# Nanobody mutations against a Strongyloidea CS domain-containing protein

Target, a CS domain-containing protein from Strongyloidea: MITPSFSIVQDEKWLIFTIRAPYAKIADVEIEYGDDIFMFSAPPYYLRVHLPREVEDDGSGTASYDSSLGEFTVHVPKRHVGEDFPRLDMITELLNPQKLLTAKQLVEEVENDEDTEGEQLEF

Starting nanobody: QVQLQESGGGLVQAGGSLRLSCAASGQTSSLNNMGWFRQAPGKEREFVALIDLSDGSPYYADSVQGRFTISRDNAETTVYLQMNSLKPEDTAVYYCAAEEEPVGGYGGGLDYWGQGTQVTVSS

The two are predicted to dock like this:
């Protein structure tokens, strides 16, 4: 499976995912979300995102595909309207939040707390 | 750079079989995935099958699941598509494609393409 490139923007009610998945088989698309998880499957692409706040599967979400751009646009309702989702541009954290918490990494974090994964994980 | 060369296309009657091959050459050690896409006249190019080059895991579009089998030769970077129980709807140009391992482990795409091989299934 291919992890696609994606971006997330928000307004008061919505998270709006743009997912680049060109030549995906549209008939095979599956989208699931709830709590702090968003999952997107459009073979050969698969995306699992860990969100900083909660979303609600209340049936109001939508998805569309633009074949000329190869992009899916997915509207996902926030659980709490007006709640701010911080760090939606922190792609590595969205994909792997537990990567910031390894037993060996915690010992070194006292002096060097940096945002980039590669610089903190050089062992 | 990577070059992809397809072979094995042709004319076959409905219910018949064909085996496609895709040989990769050049800097192939950085490839993550290889697979097949197809384009029928007047239609969008679409996903058929993919194989993960690290562990050999296959993935299929629902329309070909159970009829097509993707495989690889570990000694060479060559990928095969065994197409059984062919239908007229399978008529298309079949393209081999490969994903180069993306920097950071996400934002992958289909970086390399072959020239295509015609598969024609007569009713």
């Amino acid at each position: 499976m291919i992890t696609p490139s994606f971006s997330i923007v928000q307004d008061e009610k919505w998270l709006i995912f743009t997912i680049r998945a060109p030549y995906a088989k549209i008939a095979d698309v599956e989208i699931e979300y709830g709590d702090d998880i968003f999952m997107f499957s459009a073979p050969p692409y698969y995306l699992r995102v860990h969100l900083p706040r909660e979303v609600e599967d209340d049936g109001s979400g939508t998805a569309s595909y633009d074949s000329s751009l190869g992009e899916f646009t997915v509207h996902v309702p926030k659980r709490h309207v007006g709640e701010d989702f911080p760090r939606l541009d922190m792609i590595t954290e969205l994909l792997n939040p537990q990567k910031l918490l390894t037993a060996k990494q915690l010992v070194e974090e006292v002096e060097n707390d940096e945002d980039t994964e590669g610089e903190q994980l050089e062992f | 750079q990577v070059q992809l060369q397809e072979s094995g296309g042709g004319l076959v009657q409905a219910g018949g079989s064909l085996r496609l091959s895709c040989a990769a050459s050049g800097q192939t050690s950085s490839l993550n995935n290889m697979g097949w896409f197809r384009q029928a006249p007047g239609k969008e190019r679409e996903f058929v099958a993919l194989i993960d080059l690290s562990d050999g895991s296959p993935y299929y579009a629902d329309s070909v699941q159970g009829r097509f089998t993707i495989s690889r030769d570990n000694a060479e970077t060559t990928v095969y598509l065994q197409m059984n129980s062919l239908k007229p709807e399978d008529t298309a140009v079949y393209y081999c494609a490969a994903e180069e391992e993306p920097v950071g482990g996400y934002g992958g795409g289909l970086d390399y393409w072959g020239q295509g091989t015609q598969v024609t299934v007569s009713s």

The site includes the target's N-terminal stretch, Met1 to Ser5, loop residues Tyr23, Lys25, Pro43 and Pro44, and helical residues Asp28, Ile91 and Leu95. The nanobody meets it with its framework and the loops CDR2 and CDR3.

All structures and binding outcomes here are computed predictions, not measurements. Numbering is sequential along each chain, and residues are the nanobody's unless assigned to the target. Each variant is built on the working design, the best so far.

## Tyrosine 59 to tryptophan, glutamate 99 to serine

The predicted hold on the target is looser. In CDR2, Trp59 lies against target Met1 as tyrosine does, but the short Ser99 in CDR3 only grazes target Ile2, where glutamate rests. Framework Glu46 also loses its packing against target Lys25.

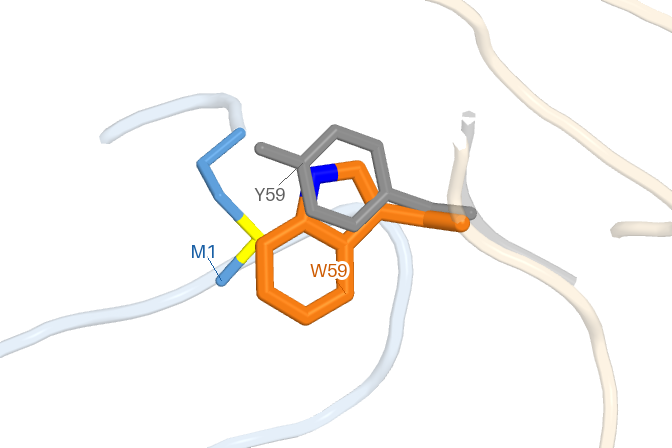
Tyrosine 59 to tryptophan beside target Met1; close-ups show old side chains gray, new ones orange and target residues blue. The close-ups each come from a single predicted structure, whose polar contacts are dashed; a bond that most other predictions lack is treated as absent in the text.

## Serine 30 to asparagine, valine 103 to serine

Predicted affinity is about level with the working design, which stays. Neither position, in CDR1 and CDR3 respectively, keeps contact with the target before or after.

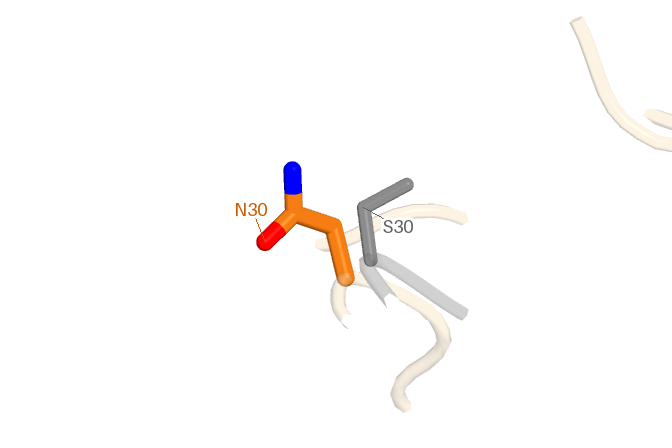
Serine 30 to asparagine, with no target residue close enough to draw.

## Tyrosine 106 to valine, glycine 109 to isoleucine

Relative to the working design, this CDR3 variant is predicted to bind worse. Valine keeps tyrosine's hydrophobic contacts with target Ile91 and Leu95 but no longer reaches Thr3. Ile109 loses glycine's light touch on target Ile2, and Gly107 loses its backbone hydrogen bond to target Thr3.

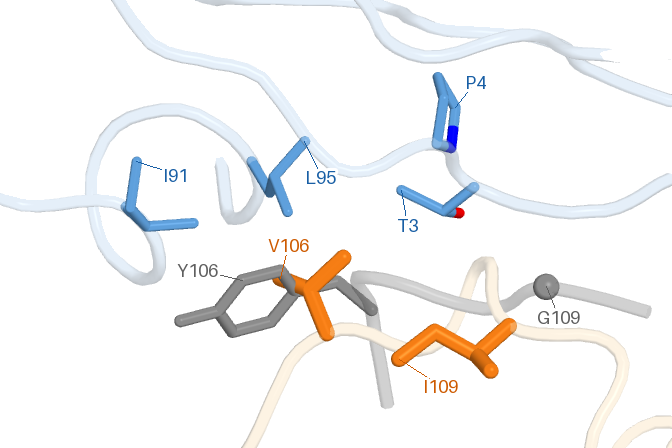
Tyrosine 106 to valine and glycine 109 to isoleucine, with target Thr3, Pro4, Ile91 and Leu95.

## Glycine 105 to serine, glycine 108 to asparagine

Per the model, these CDR3 mutations probably impair recognition. Ser105 loses a faint contact with target Thr3. Asn108 gives up glycine's backbone hydrogen bond to that residue and merely brushes target Ser5 and Arg20. A side chain here may hinder close backbone pairing.

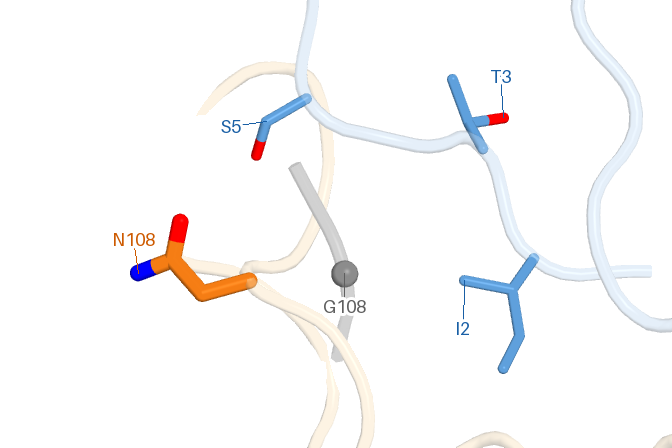
Glycine 108 to asparagine, with target Ile2, Thr3 and Ser5.

## Asparagine 33 to threonine, leucine 110 to tyrosine

The predicted hold is far looser, and the model finds no reliable placement. In the working design, CDR1's Asn33 skims target Met1 and Ile2, while CDR3's Leu110 rests on that isoleucine. Tyrosine may be too bulky there.

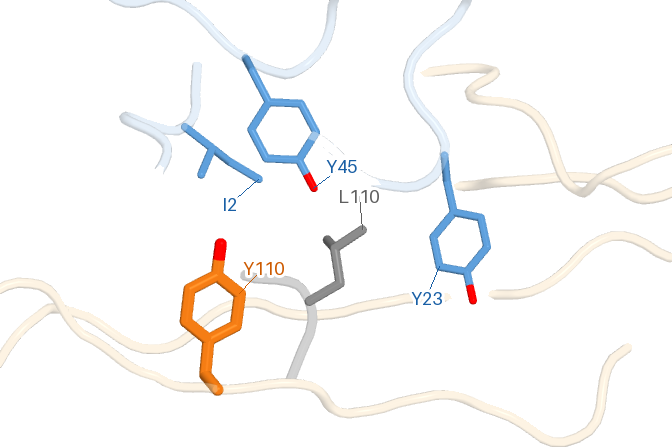
Leucine 110 to tyrosine, overlaid on the earlier pose, with target Ile2, Tyr23 and Tyr45.

## Tyrosine 106 to tryptophan, leucine 110 to isoleucine

Predicted affinity improves, and this variant becomes the working design. The larger ring at 106 keeps target Thr3, Ile91 and Leu95 and adds Ser5. Ile110 sits more lightly on target Ile2 than leucine and brushes Tyr45. Broader ring coverage may help, but the mutations' effects are not separated.

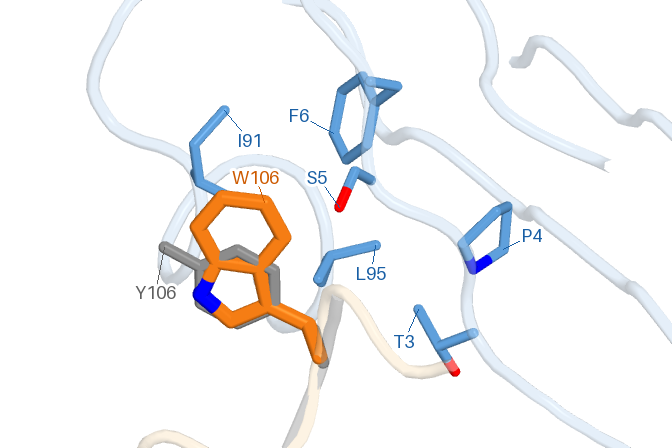
Tyrosine 106 to tryptophan, with target Thr3 to Phe6, Ile91 and Leu95.

## Glycine 105 to glutamate, isoleucine 110 to valine

Relative to the working design, this variant is expected to bind far worse. Glu105 loses the faint contact with target Thr3, and the smaller Val110 no longer reaches target Tyr45. Asn33 gains a hydrogen bond to target Met1, but framework Phe47 and Asp62 lose theirs to target Tyr23 and Asp28.

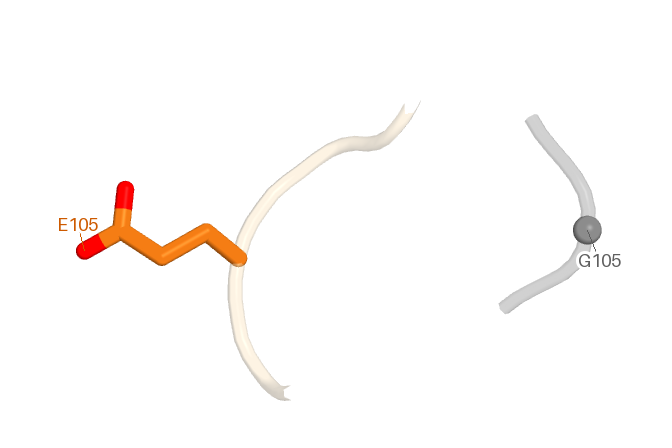
Glycine 105 to glutamate, with the old binder overlaid on the new pose and no target residue close enough to draw.

## Leucine 50 to arginine, tyrosine 59 to glycine

Per the model, this CDR2 pair probably impairs recognition severely, leaving no dependable pose. Arginine puts a charge where leucine meets nonpolar target Ile2 and Pro44, and glycine removes the ring covering target Met1. Either could be costly.

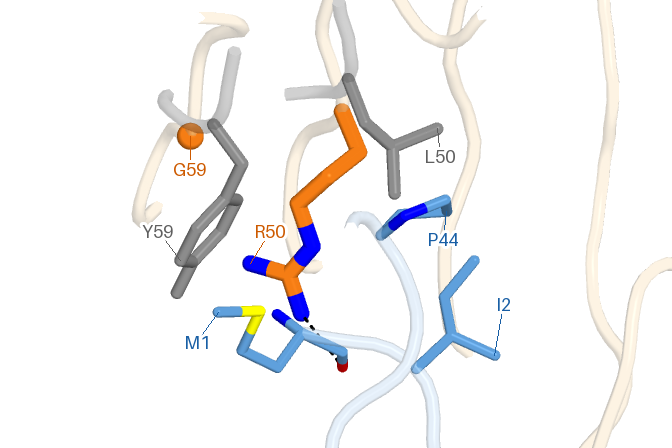
Leucine 50 to arginine and tyrosine 59 to glycine, with target Met1, Ile2 and Pro44.

## Tyrosine 59 to isoleucine, glycine 108 to serine

The predicted hold is looser. Ile59 keeps target Met1 and adds Pro44, but Ser108 loses the backbone hydrogen bond to target Thr3, as asparagine does. Framework Asp62 and Ser63 also lose hydrogen bonds to target Asp28 and Lys25.

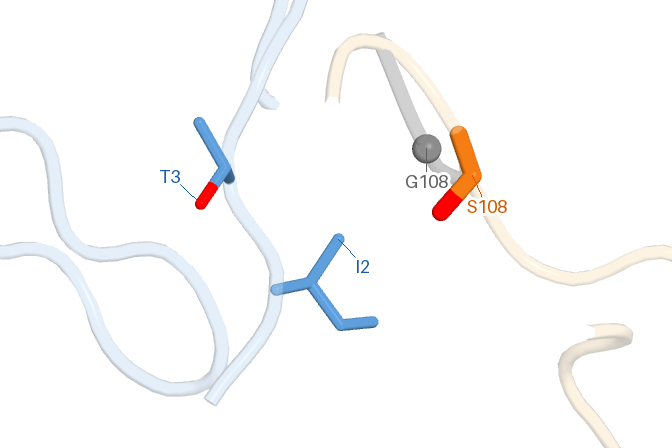
Glycine 108 to serine, with target Ile2 and Thr3.

## Glycine 107 to tryptophan, glycine 108 to leucine

Predicted affinity declines sharply, and the placement is uncertain. Both glycines hydrogen-bond to the backbone of target Thr3, an arrangement that may leave no room for large side chains.

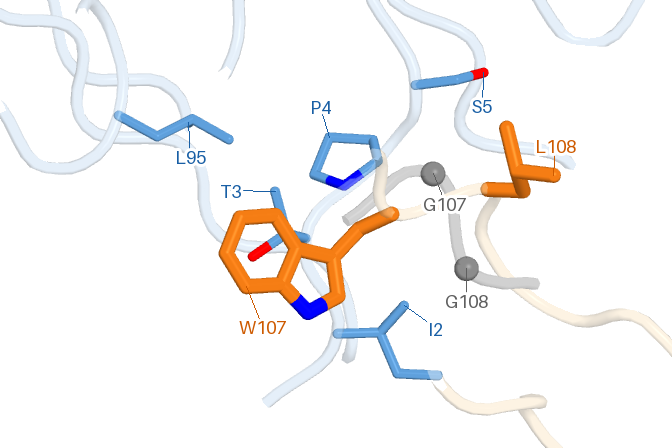
Glycine 107 to tryptophan and glycine 108 to leucine, with target Ile2 to Ser5 and Leu95.

## Leucine 50 to phenylalanine, glycine 109 to leucine

Relative to the working design, this variant is predicted to bind far worse, with no trustworthy pose. Leu50 fits against target Ile2 and Pro44, and Gly109 skims target Ile2 and Tyr45. Both replacements add bulk near that isoleucine, possibly crowding it.

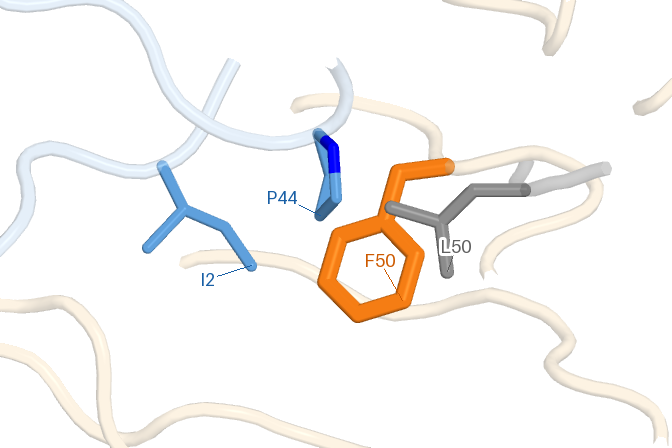
Leucine 50 to phenylalanine, with target Ile2 and Pro44.

## Tyrosine 59 to phenylalanine, glycine 108 to isoleucine

Per the model, recognition probably suffers greatly, and no convincing complex emerges. Position 59, beside target Met1, loses only a hydroxyl. The likelier cause is a branched side chain at 108, where glycine pairs with target Thr3.

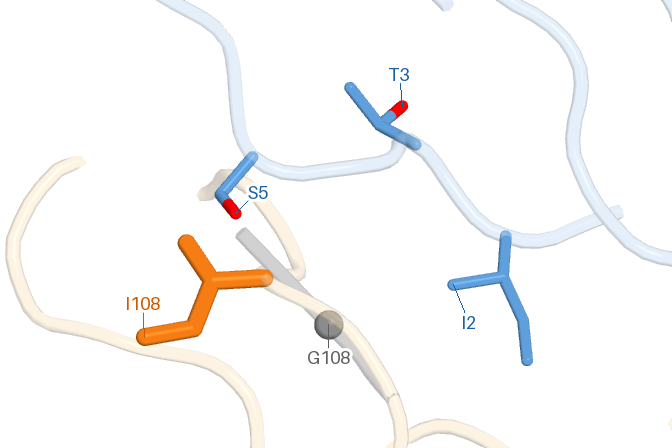
Glycine 108 to isoleucine, with target Ile2, Thr3 and Ser5.

## Tryptophan 106 to histidine, glycine 107 to histidine

The predicted hold is far looser, and the nanobody shifts. The smaller, more polar His106 loses all of tryptophan's contacts. His107 meets target Pro4, Ser5 and Ile91 but gives up the backbone bond to Thr3.

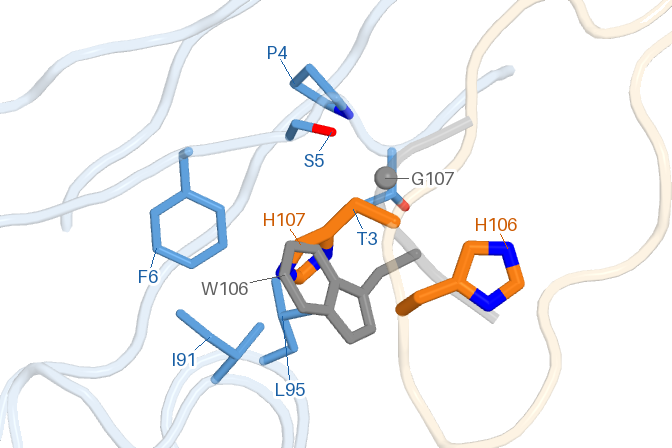
Tryptophan 106 and glycine 107 to histidine, with target Thr3 to Phe6, Ile91 and Leu95.

## Proline 102 to aspartate, tryptophan 106 to tyrosine

Predicted affinity declines. Tyr106 keeps target Ile91 and Leu95 but loses Thr3 and Ser5, and the framework hydrogen bonds to target Tyr23 and Asp28 disappear. Position 102 stays clear of the target, though removing a rigid proline could reshape CDR3.

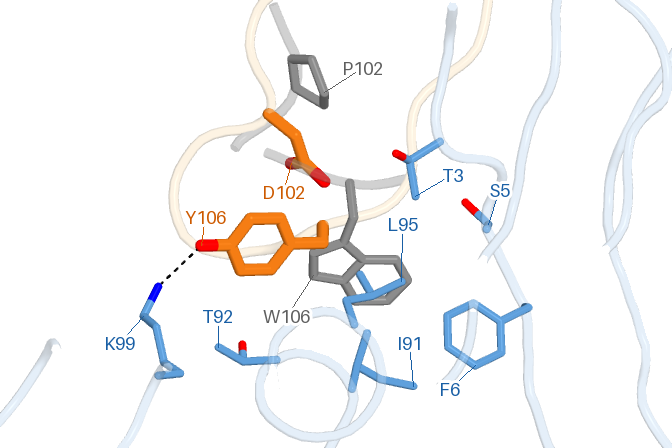
Tryptophan 106 to tyrosine and proline 102 to aspartate, with target residues including Thr3, Ser5, Ile91 and Leu95.

## Leucine 50 to isoleucine, isoleucine 110 to valine

Relative to the working design, this variant is expected to bind far worse. The pose moves, Ile50 keeps target Ile2 but loses Pro44, and Val110 loses target Tyr45. Asn33 and Glu99 gain hydrogen bonds to the target's N-terminal backbone, while the framework bonds to target Tyr23 and Asp28 break, as in the earlier Val110 variant.

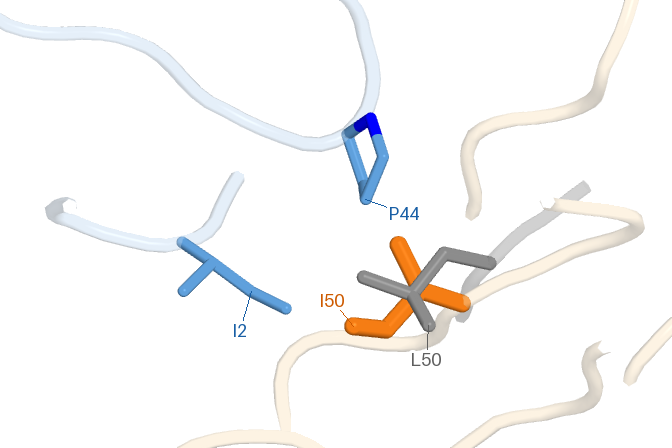
Leucine 50 to isoleucine, with target Ile2 and Pro44.

## Tyrosine 59 to isoleucine, tryptophan 106 to tyrosine

Per the model, this pair probably enhances recognition, and it becomes the working design, retaining Ile110. Ile59 spans nonpolar target Met1 and Pro44, plausibly a better fit than tyrosine. Tyr106 gives up target Ser5 but holds Thr3, Ile91 and Leu95. Each mutation has appeared in a poorer variant, so its partner evidently matters.

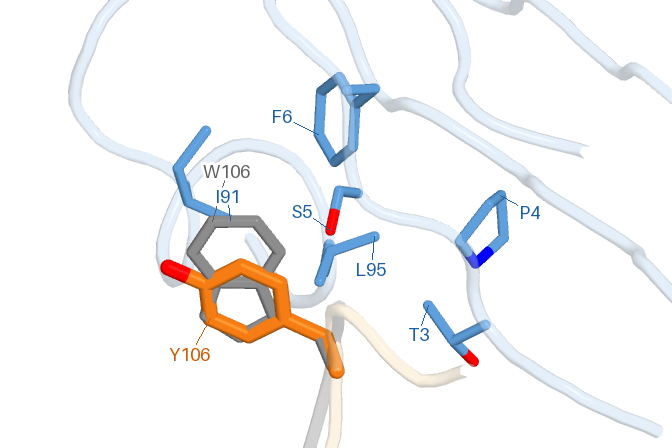
Tryptophan 106 to tyrosine, with target Thr3 to Phe6, Ile91 and Leu95.

## Glutamate 99 to aspartate, glycine 105 to glutamate

The predicted hold is looser. Asp99 still rests on target Ile2, while Glu105 trades a light touch on target Thr3 for equally light ones on Ile91 and Thr92. Tyr106 and Gly107 both lose their contacts with target Thr3, suggesting a displaced loop.

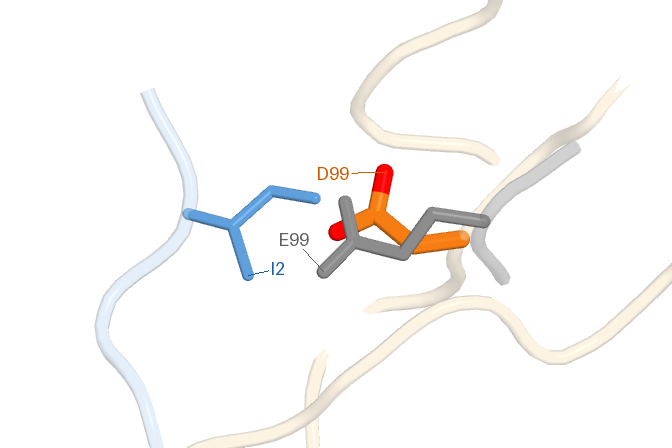
Glutamate 99 to aspartate, with target Ile2.

## Isoleucine 59 to phenylalanine, tyrosine 106 to leucine

Predicted affinity declines sharply. Phe59 adds target Pro43 to isoleucine's contacts, but Leu106 keeps only target Ile91, losing Thr3 and Leu95. Phe47 also loses its backbone bond to target Tyr23. Leucine may be too small to span this patch.

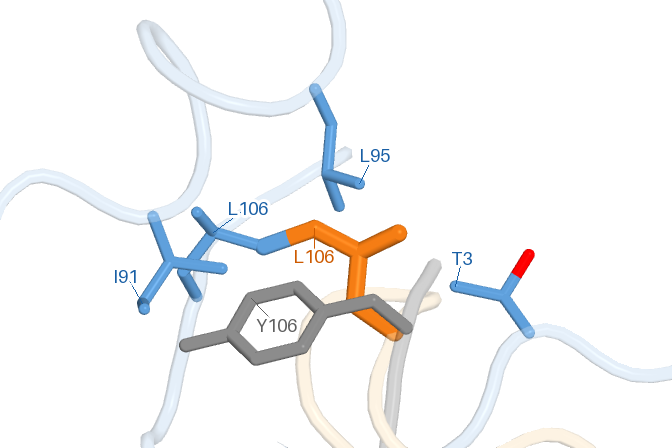
Tyrosine 106 to leucine, with the old binder overlaid on the new pose, beside the target's Thr3, Ile91, Leu95 and Leu106.

## The final design and the target's preferences

The best design carries tyrosine 59 to isoleucine and leucine 110 to isoleucine. It is predicted to bind better than the start, with a confidently modelled interface.

Final nanobody: QVQLQESGGGLVQAGGSLRLSCAASGQTSSLNNMGWFRQAPGKEREFVALIDLSDGSPIYADSVQGRFTISRDNAETTVYLQMNSLKPEDTAVYYCAAEEEPVGGYGGGIDYWGQGTQVTVSS

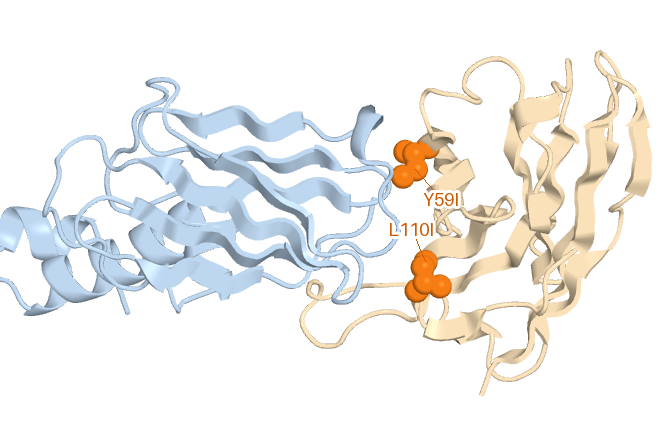
The final complex, target pale blue and nanobody pale orange, with side chains that differ from the start as orange spheres.

Because mutations come in pairs, single-position preferences are inferences. The predictions favor glycines at 107 and 108 for backbone pairing with target Thr3, and tyrosine or tryptophan at 106 to bridge target Thr3, Ile91 and Leu95. They favor leucine at 50 and isoleucine at 59 against the nonpolar patch of target Met1, Ile2 and Pro44, with Glu99 alongside Ile2 and isoleucine or leucine at 110.

The modelled framework carries the rest: Phe37, Arg45, Phe47 and Trp113 gather around target Tyr23, Glu46 and Ser63 meet target Lys25, and Asp62 meets target Asp28.

The predictions argue against side chains at glycines 105 and 107 to 109, any tested replacement of Leu50, residues smaller than tyrosine at 106, and valine or tyrosine at 110. New contacts bring no predicted gain in variants that lose the hydrogen bonds to target Thr3 or Tyr23.